# A minibinder on the helical face of a NADAR domain

The surface covered by this 68-residue minibinder was mostly helical, part of a NADAR domain-containing protein from Eubacteriales. The binder met it with several strands and their connecting loops. All structures and outcomes here were computed, and none was measured at the bench.

Target: MVSDQHREVIDRFTGPYAFLSNFHPCRVTFYGMTFPSVEAAFQAAKCADHRDRAQFLAMTPEQAKRRGRQIRMRDDWDARKRTIMHNLLVHKFSENPDLIPKLLATGGAVLVEGNTWHDNYWGCCTCSRCGGRRGRNNLGRMLMELRADYMASYKEDGRT

Starting binder: RRRRERATARLRGRPVRALRRENEYATLYFARFPDSGERLFLAIDRDGGIVRHPRVTPEEAAIIRAAF

Computed backbone of the complex, before any changes:
Amino acid sequence: MVSDQHREVIDRFTGPYAFLSNFHPCRVTFYGMTFPSVEAAFQAAKCADHRDRAQFLAMTPEQAKRRGRQIRMRDDWDARKRTIMHNLLVHKFSENPDLIPKLLATGGAVLVEGNTWHDNYWGCCTCSRCGGRRGRNNLGRMLMELRADYMASYKEDGRT
Amino acid sequence: RRRRERATARLRGRPVRALRRENEYATLYFARFPDSGERLFLAIDRDGGIVRHPRVTPEEAAIIRAAF
């Protein structure tokens, strides 16, 4: 096995890498509605009452995150949230194709959603209490999987 | 019986080339119109749910899937 400790690491989705963040403004169509970010769509997806989803269409990611802590969450959220996030990321890149070259430009770098707000499920928290913990980095892992899929798609096109 | 990773089909009266990929969450279909370079996407999650690009109709999704 070639060790990945020699790979580049992008561990903050800010600056030139802000497009990797769920907070990045982009069109994401889900449930027949077009949300202004993955974050807004993700929080809408949590709603047990589907009538509550539309309020997220007008929210910034910050507003969506705060509102998402207040809604009644669907009973199957833990079972569905990974598939929902994956599907939202598929929509993100398919509906905003200018982001695809940016994703591919990260090459083989390890993508890590670094944060300081204790999220070790989607990312890796680097705060002093969490420091050194192995966050699951599910967001970064999904982005790297999609990067590989797009890379394969573009290579096939180039061959023919 | 093994399915191929590549297929061709016709959408909107035009040829398309498609690539099928699988990951932990879904089967992904990347379709491209060679005449324009336009790309379409379809995903079918592990529970059978269909996630498709908004410009891909259910009929078009079925055509893409059937090509494989």

One side of the site ran from target Arg80 to Ser94, and the other from target Met142 to an acidic stretch holding Asp149, Glu156 and Asp157. Substitutions below always refer to the binder.

## The central strands and their loops

Trial 1 was Asn23Gln/Tyr25Ala. Binder Asn23 had hydrogen-bonded to target His86, while loop residue Tyr25 lay against target Arg82, His86 and Met142. Against the running best, the prediction was much weaker binding. No reliable pose emerged. Losing the ring or lengthening the amide could each have unsettled the contact with His86.

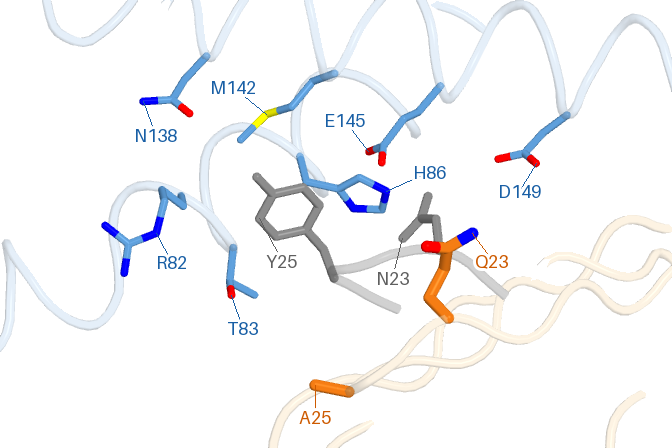
Asn23Gln/Tyr25Ala overlaid on the earlier pose near target Arg82, His86 and Met142, with old side chains gray, new ones orange and target residues blue. Each close-up shows one of several predicted models, with close polar atoms joined by dashes; the text counts only contacts that most of the models share.

Trial 2, Arg21Tyr/Phe30Asn, replaced a strand 2 salt bridge to target Asp149 and a strand 3 ring resting on target Asp149, Tyr150 and Ser153. Versus the running best, it was predicted to bind worse. Its placement was uncertain, plausibly because a charge pair and a broad nonpolar surface went together.

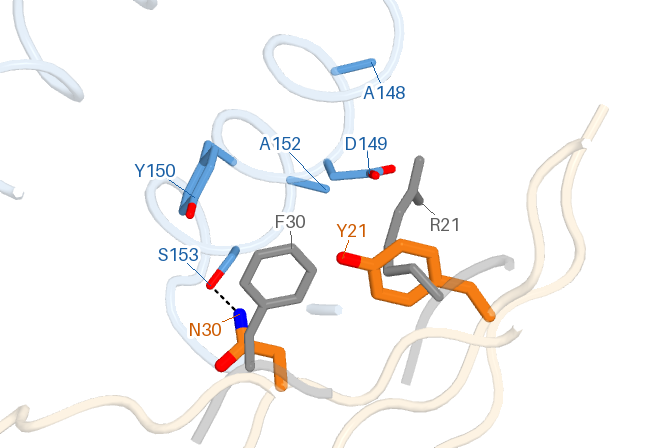
Arg21Tyr/Phe30Asn near target Asp149, Tyr150 and Ser153.

Trial 3 was Phe41Leu/Glu60Asp. Binder Phe41, on strand 4, had touched target Ser94, and Glu60, in the helix, had no lasting contact. Here's the deal with this variant: it was predicted to bind better, and it became the running best. Leu41 reached target Val90 as well as Ser94, while Asp60 stayed clear. A branched aliphatic side chain may have fitted better beside the valine, though neither substitution was tested alone.

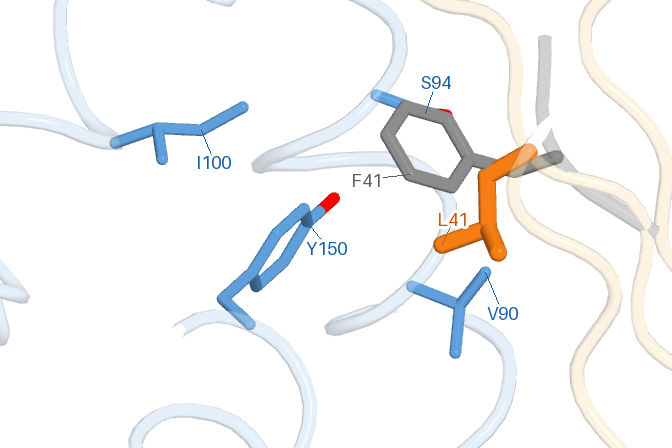
Phe41Leu beside target Val90 and Ser94.

Trial 4, Ala26Leu/Leu28Trp, enlarged strand 3. Binder Ala26 had grazed target His86, and Leu28 had brushed target His86, Val90, Leu146 and Asp149. The predicted affinity trailed far behind the running best. The binder found no convincing pose, perhaps because the added bulk held the sheet off the helices.

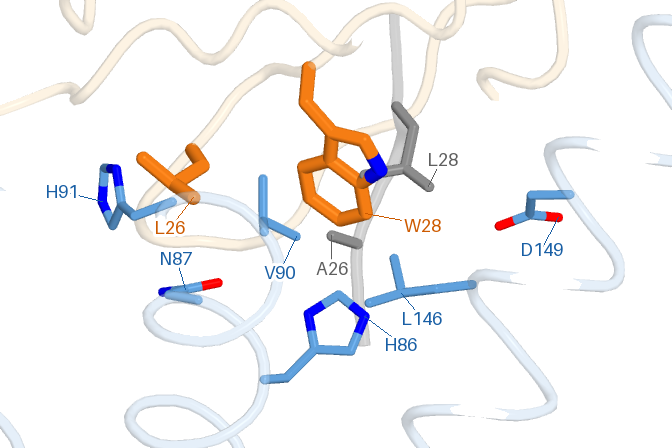
Ala26Leu/Leu28Trp facing target His86, Val90, Leu146 and Asp149.

Trial 5 was Tyr25His/Asp47Ile, changing the binder's ring on target Arg82, His86 and Met142 and its loop salt bridge to target Arg80. For this binder, the pair was predicted to hinder binding severely. Again there was no dependable pose. Histidine offers less surface than tyrosine, and isoleucine cannot pair with a charge, so either could have contributed.

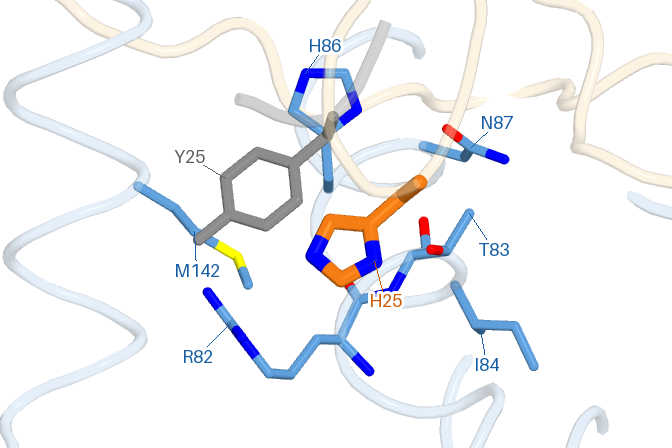
Tyr25His overlaid on the earlier pose near target Arg82, His86 and Met142.

## The acidic stretch and the patch around target Val90

Trial 6, Arg3Ala/Arg6Lys, altered arginines near the binder's N-terminus, neither of which held a steady contact in the running best. Set against that design, it came out much weaker in the prediction. It could not be placed with confidence, and the contacts offered no explanation.

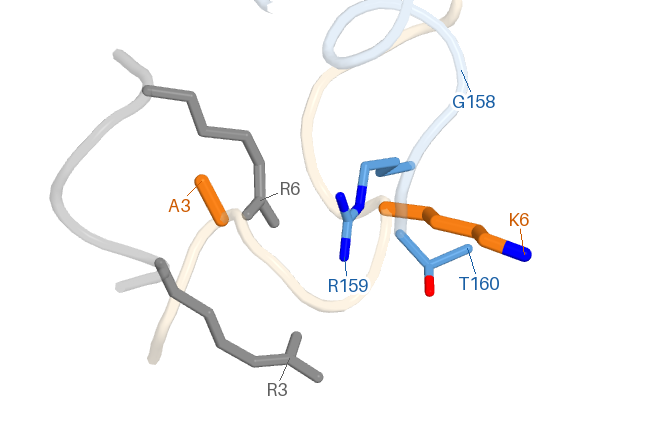
Arg3Ala/Arg6Lys overlaid on the earlier pose near target Arg159 and Thr160.

Trial 7 was Leu19Arg/Arg21Met, both on strand 2. Binder Leu19 had rested on target Ser153, and Arg21 had paired with target Asp149. Versus the running best, it was predicted to bind far worse. Arg19 formed a salt bridge to target Glu156, while Met21 merely leaned on Asp149. The new charge pair apparently could not replace what was lost, and both variants lacking Arg21 fared poorly.

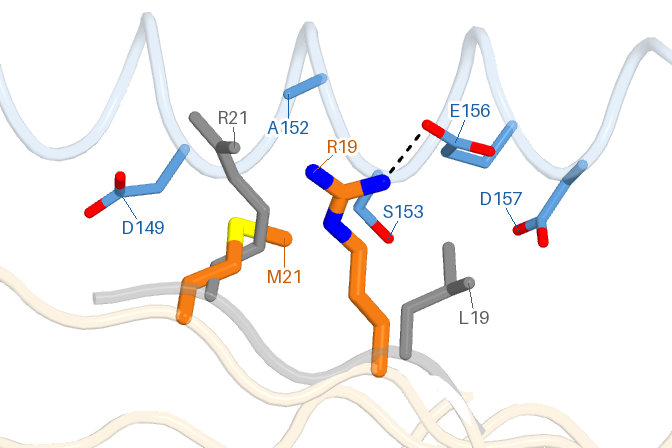
Leu19Arg/Arg21Met near target Asp149, Ser153 and Glu156.

Trial 8 was Glu24Arg/Leu41Phe. The binder's loop residue Glu24 had skimmed target Arg82, and Leu41 had sat on target Val90 and Ser94. This variant was expected to bind much worse, and it had no trustworthy pose. Restoring phenylalanine may have undone the gain from trial 3, but Arg24 could also have been repelled by Arg82.

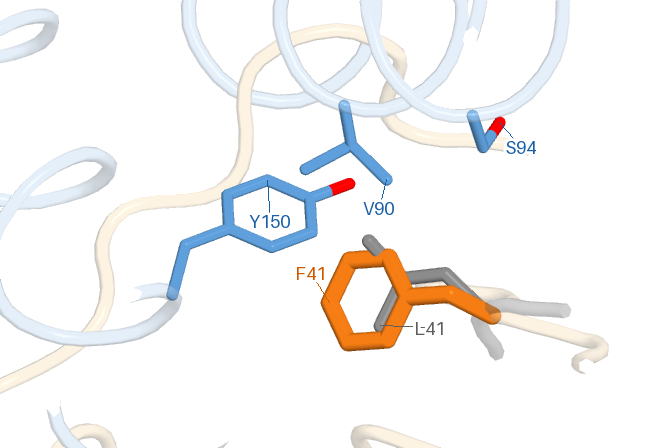
Leu41Phe overlaid on the earlier pose beside target Val90, Ser94 and Tyr150.

## Strand 5 and the rim of the interface

Trial 9, Arg1Tyr/Gly49Tyr, changed the binder's N-terminus and strand 5, at positions with no regular target contact. Its predicted affinity exceeded that of the running best, so it was carried forward. Tyr1 stayed free, but Tyr49 settled against the target's Phe30. Binder Asn23 also gained packing on target His86, while binder His53 left target Glu95. The new aromatic contact was the likelier contributor.

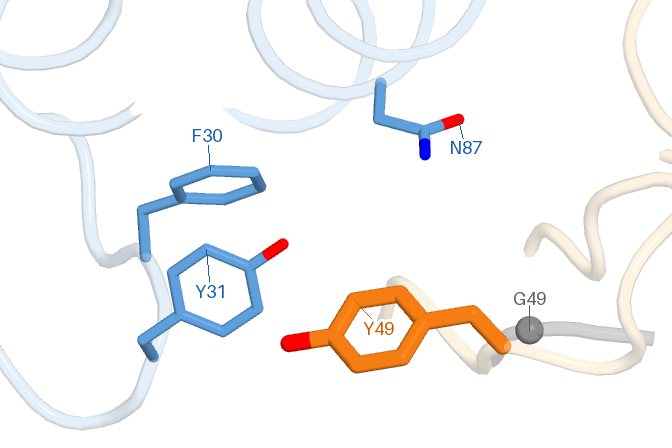
Gly49Tyr near target Phe30, Tyr31 and Asn87.

Trial 10 was Ala26Tyr/Arg52Lys. Binder Ala26 had only grazed target His86, as had Arg52 target His91. The pair was predicted to hinder binding badly. Tyr26 pressed on target His86 and Val90, Lys52 made no steady contact, and binder Tyr49 gained a hydrogen bond to His91. However, binder Asn23 lost His86 and Leu41 lost Val90. The large ring seemed to displace its neighbors, echoing the suspected crowding in trial 4.

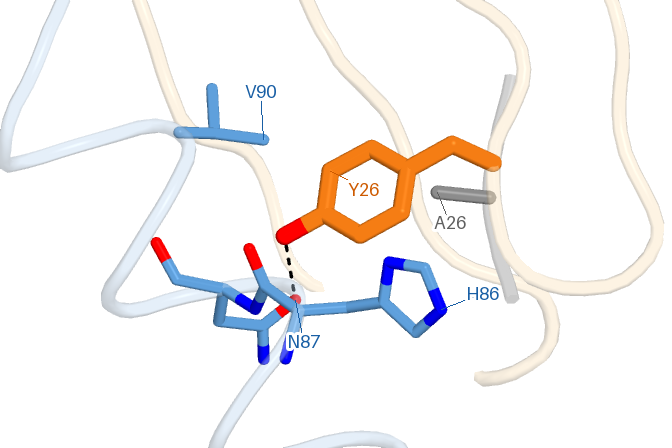
Ala26Tyr facing target His86, Asn87 and Val90.

Trial 11 was Glu24Arg/Leu41Lys. By now binder Glu24 lay lightly against target Glu145, with Leu41 still on target Val90 and Ser94. Compared with the running best, the modelled binding was far weaker. Arg24 hardly met Glu145, while Lys41 touched Val90 and hydrogen-bonded to target Tyr150. Partly burying a charge may have been costly, but Arg24, shared with trial 8, remained a suspect.

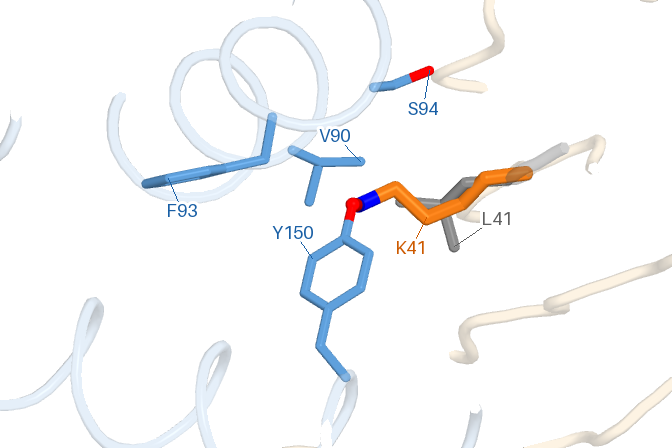
Leu41Lys among target Val90, Phe93, Ser94 and Tyr150.

Trial 12 was Arg6Val/Pro15Arg. Binder Arg6, on strand 1, now had a salt bridge to target Glu156, and Pro15, on strand 2, was off the interface. The variant was predicted to bind about as well as the running best, which was kept. Val6 still touched Glu156 and Arg15 stayed clear. Binder Arg17 took over the salt bridge, which may have offset the loss.

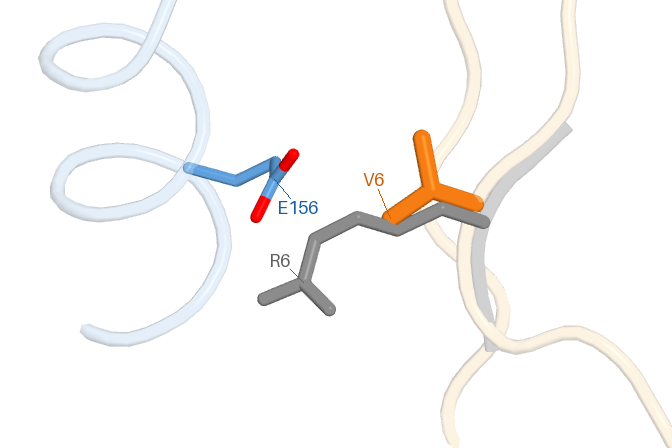
Arg6Val beside target Glu156.

Trial 13, Tyr49Leu/Pro54Lys, replaced the binder's ring on target Phe30 and a loop proline touching target Glu95. Here the prediction was much worse binding, with no settled pose. Leucine may have been a poor stand-in for the ring, or the loop may have needed proline's stiffness.

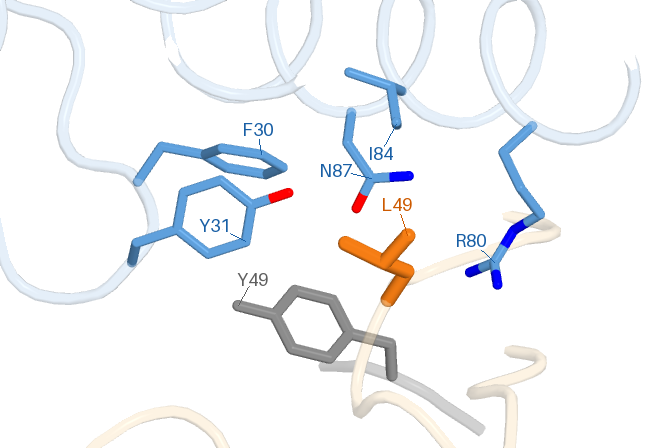
Tyr49Leu near target Phe30, Tyr31 and Asn87.

## Outer positions and strand 4

Trial 14 was Tyr1Arg/Pro34Leu, at binder loop positions without lasting target contacts. The computed affinity exceeded that of the running best, and this variant took its place. Neither new residue engaged the target, so the contacts did not explain the gain. It did show that Tyr1 was dispensable.

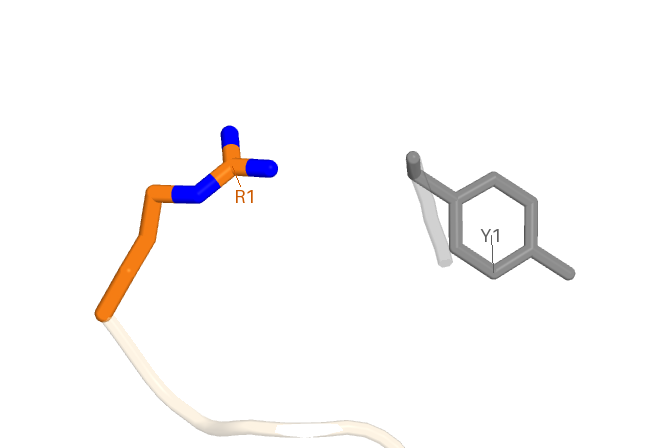
Tyr1Arg with the old binder overlaid on the new pose, and no target residue near enough to draw.

Trial 15 was Arg39Tyr/Val51Ile. On strand 4, binder Arg39 had hydrogen-bonded to target Ser153, lain on Tyr154 and paired with Asp157. On strand 5, Val51 had covered target Asn87, Val90 and His91. The pair was predicted to hinder binding greatly. Tyr39 kept Ser153 and Tyr154 and added target Tyr150, but lost the salt bridge. Ile51 lost Val90, and binder Tyr49 left target Phe30. Either the missing charge or a shift forced by the extra bulk could have been responsible.

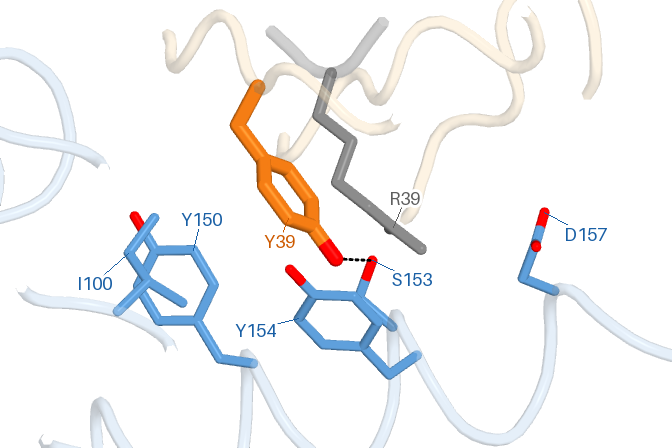
Arg39Tyr near target Tyr150, Ser153, Tyr154 and Asp157.

Trial 16 was Glu24Ala/Ile50Val. Binder Glu24 had brushed target Glu145, and Ile50, on strand 5, had no steady partner. Against the running best, predicted binding was about equivalent, and neither substitution was kept. Contacts were essentially unchanged, suggesting that position 24 did not need its acid.

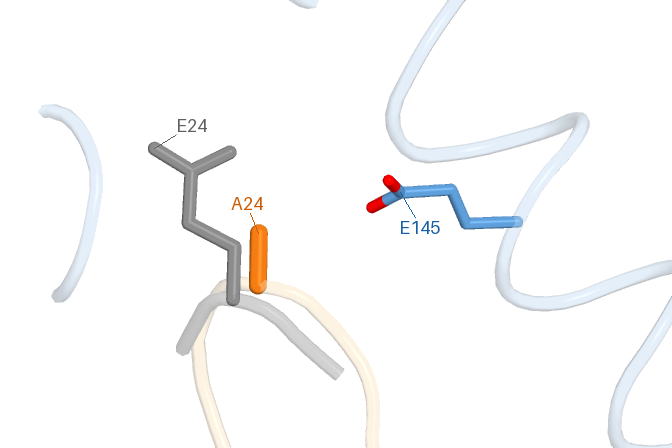
Glu24Ala beside target Glu145.

Trial 17 was Ala9Phe/Ala43Ser. Binder Ala9, on strand 1, was off the interface, and Ala43, on strand 4, just reached target Val90. Versus the running best, it was predicted to bind better, and both substitutions were kept. Phe9 made no steady contact and Ser43 only skimmed Val90, leaving the gain unexplained.

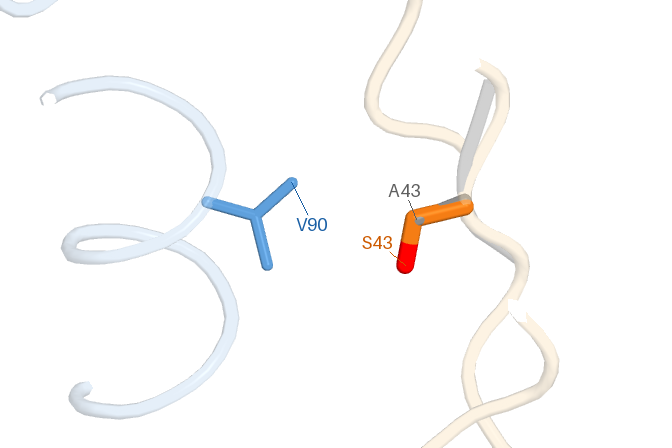
Ala43Ser beside target Val90.

## The interface as a whole

The trial 17 design was the best overall, carrying Ala9Phe/Pro34Leu/Phe41Leu/Ala43Ser/Gly49Tyr/Glu60Asp. It had a confidently modelled interface and was predicted to bind far better than the starting binder.

Final binder: RRRRERATFRLRGRPVRALRRENEYATLYFARFLDSGERLLLSIDRDGYIVRHPRVTPEDAAIIRAAF

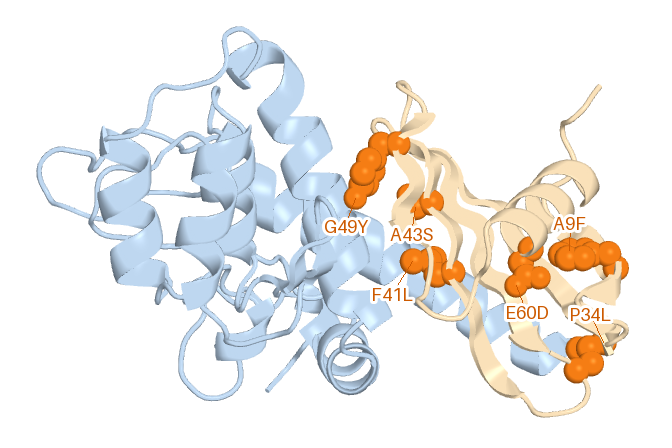
The final complex, with the target pale blue, the binder pale orange and side chains that differ from the start as orange spheres.

The predictions favored positive charge facing the target's acidic stretch, with binder Arg21 on Asp149 and Arg39 on Asp157. Binder Arg32 also paired with Asp157, though it was never varied, and Arg6 on Glu156 appeared replaceable. At the other end, binder Asp47 and the untested Asp45 met target Arg80.

Between those charges, the favored designs had binder Asn23 and Tyr25 at target His86, and binder Phe30 against target Tyr150. Modest aliphatic side chains, binder Leu41 and Val51, covered target Val90. Binder Tyr49 lay on target Phe30 and, in the final model, hydrogen-bonded to target His91.

Since substitutions came in pairs, the cautions are inferences. On the binder, the predictions argued against bulk at 26 and 28, arginine at 24, lysine or phenylalanine at 41, giving up the rings at 25, 30 and 49 for the smaller side chains tried, and neutralizing 21, 39 or 47.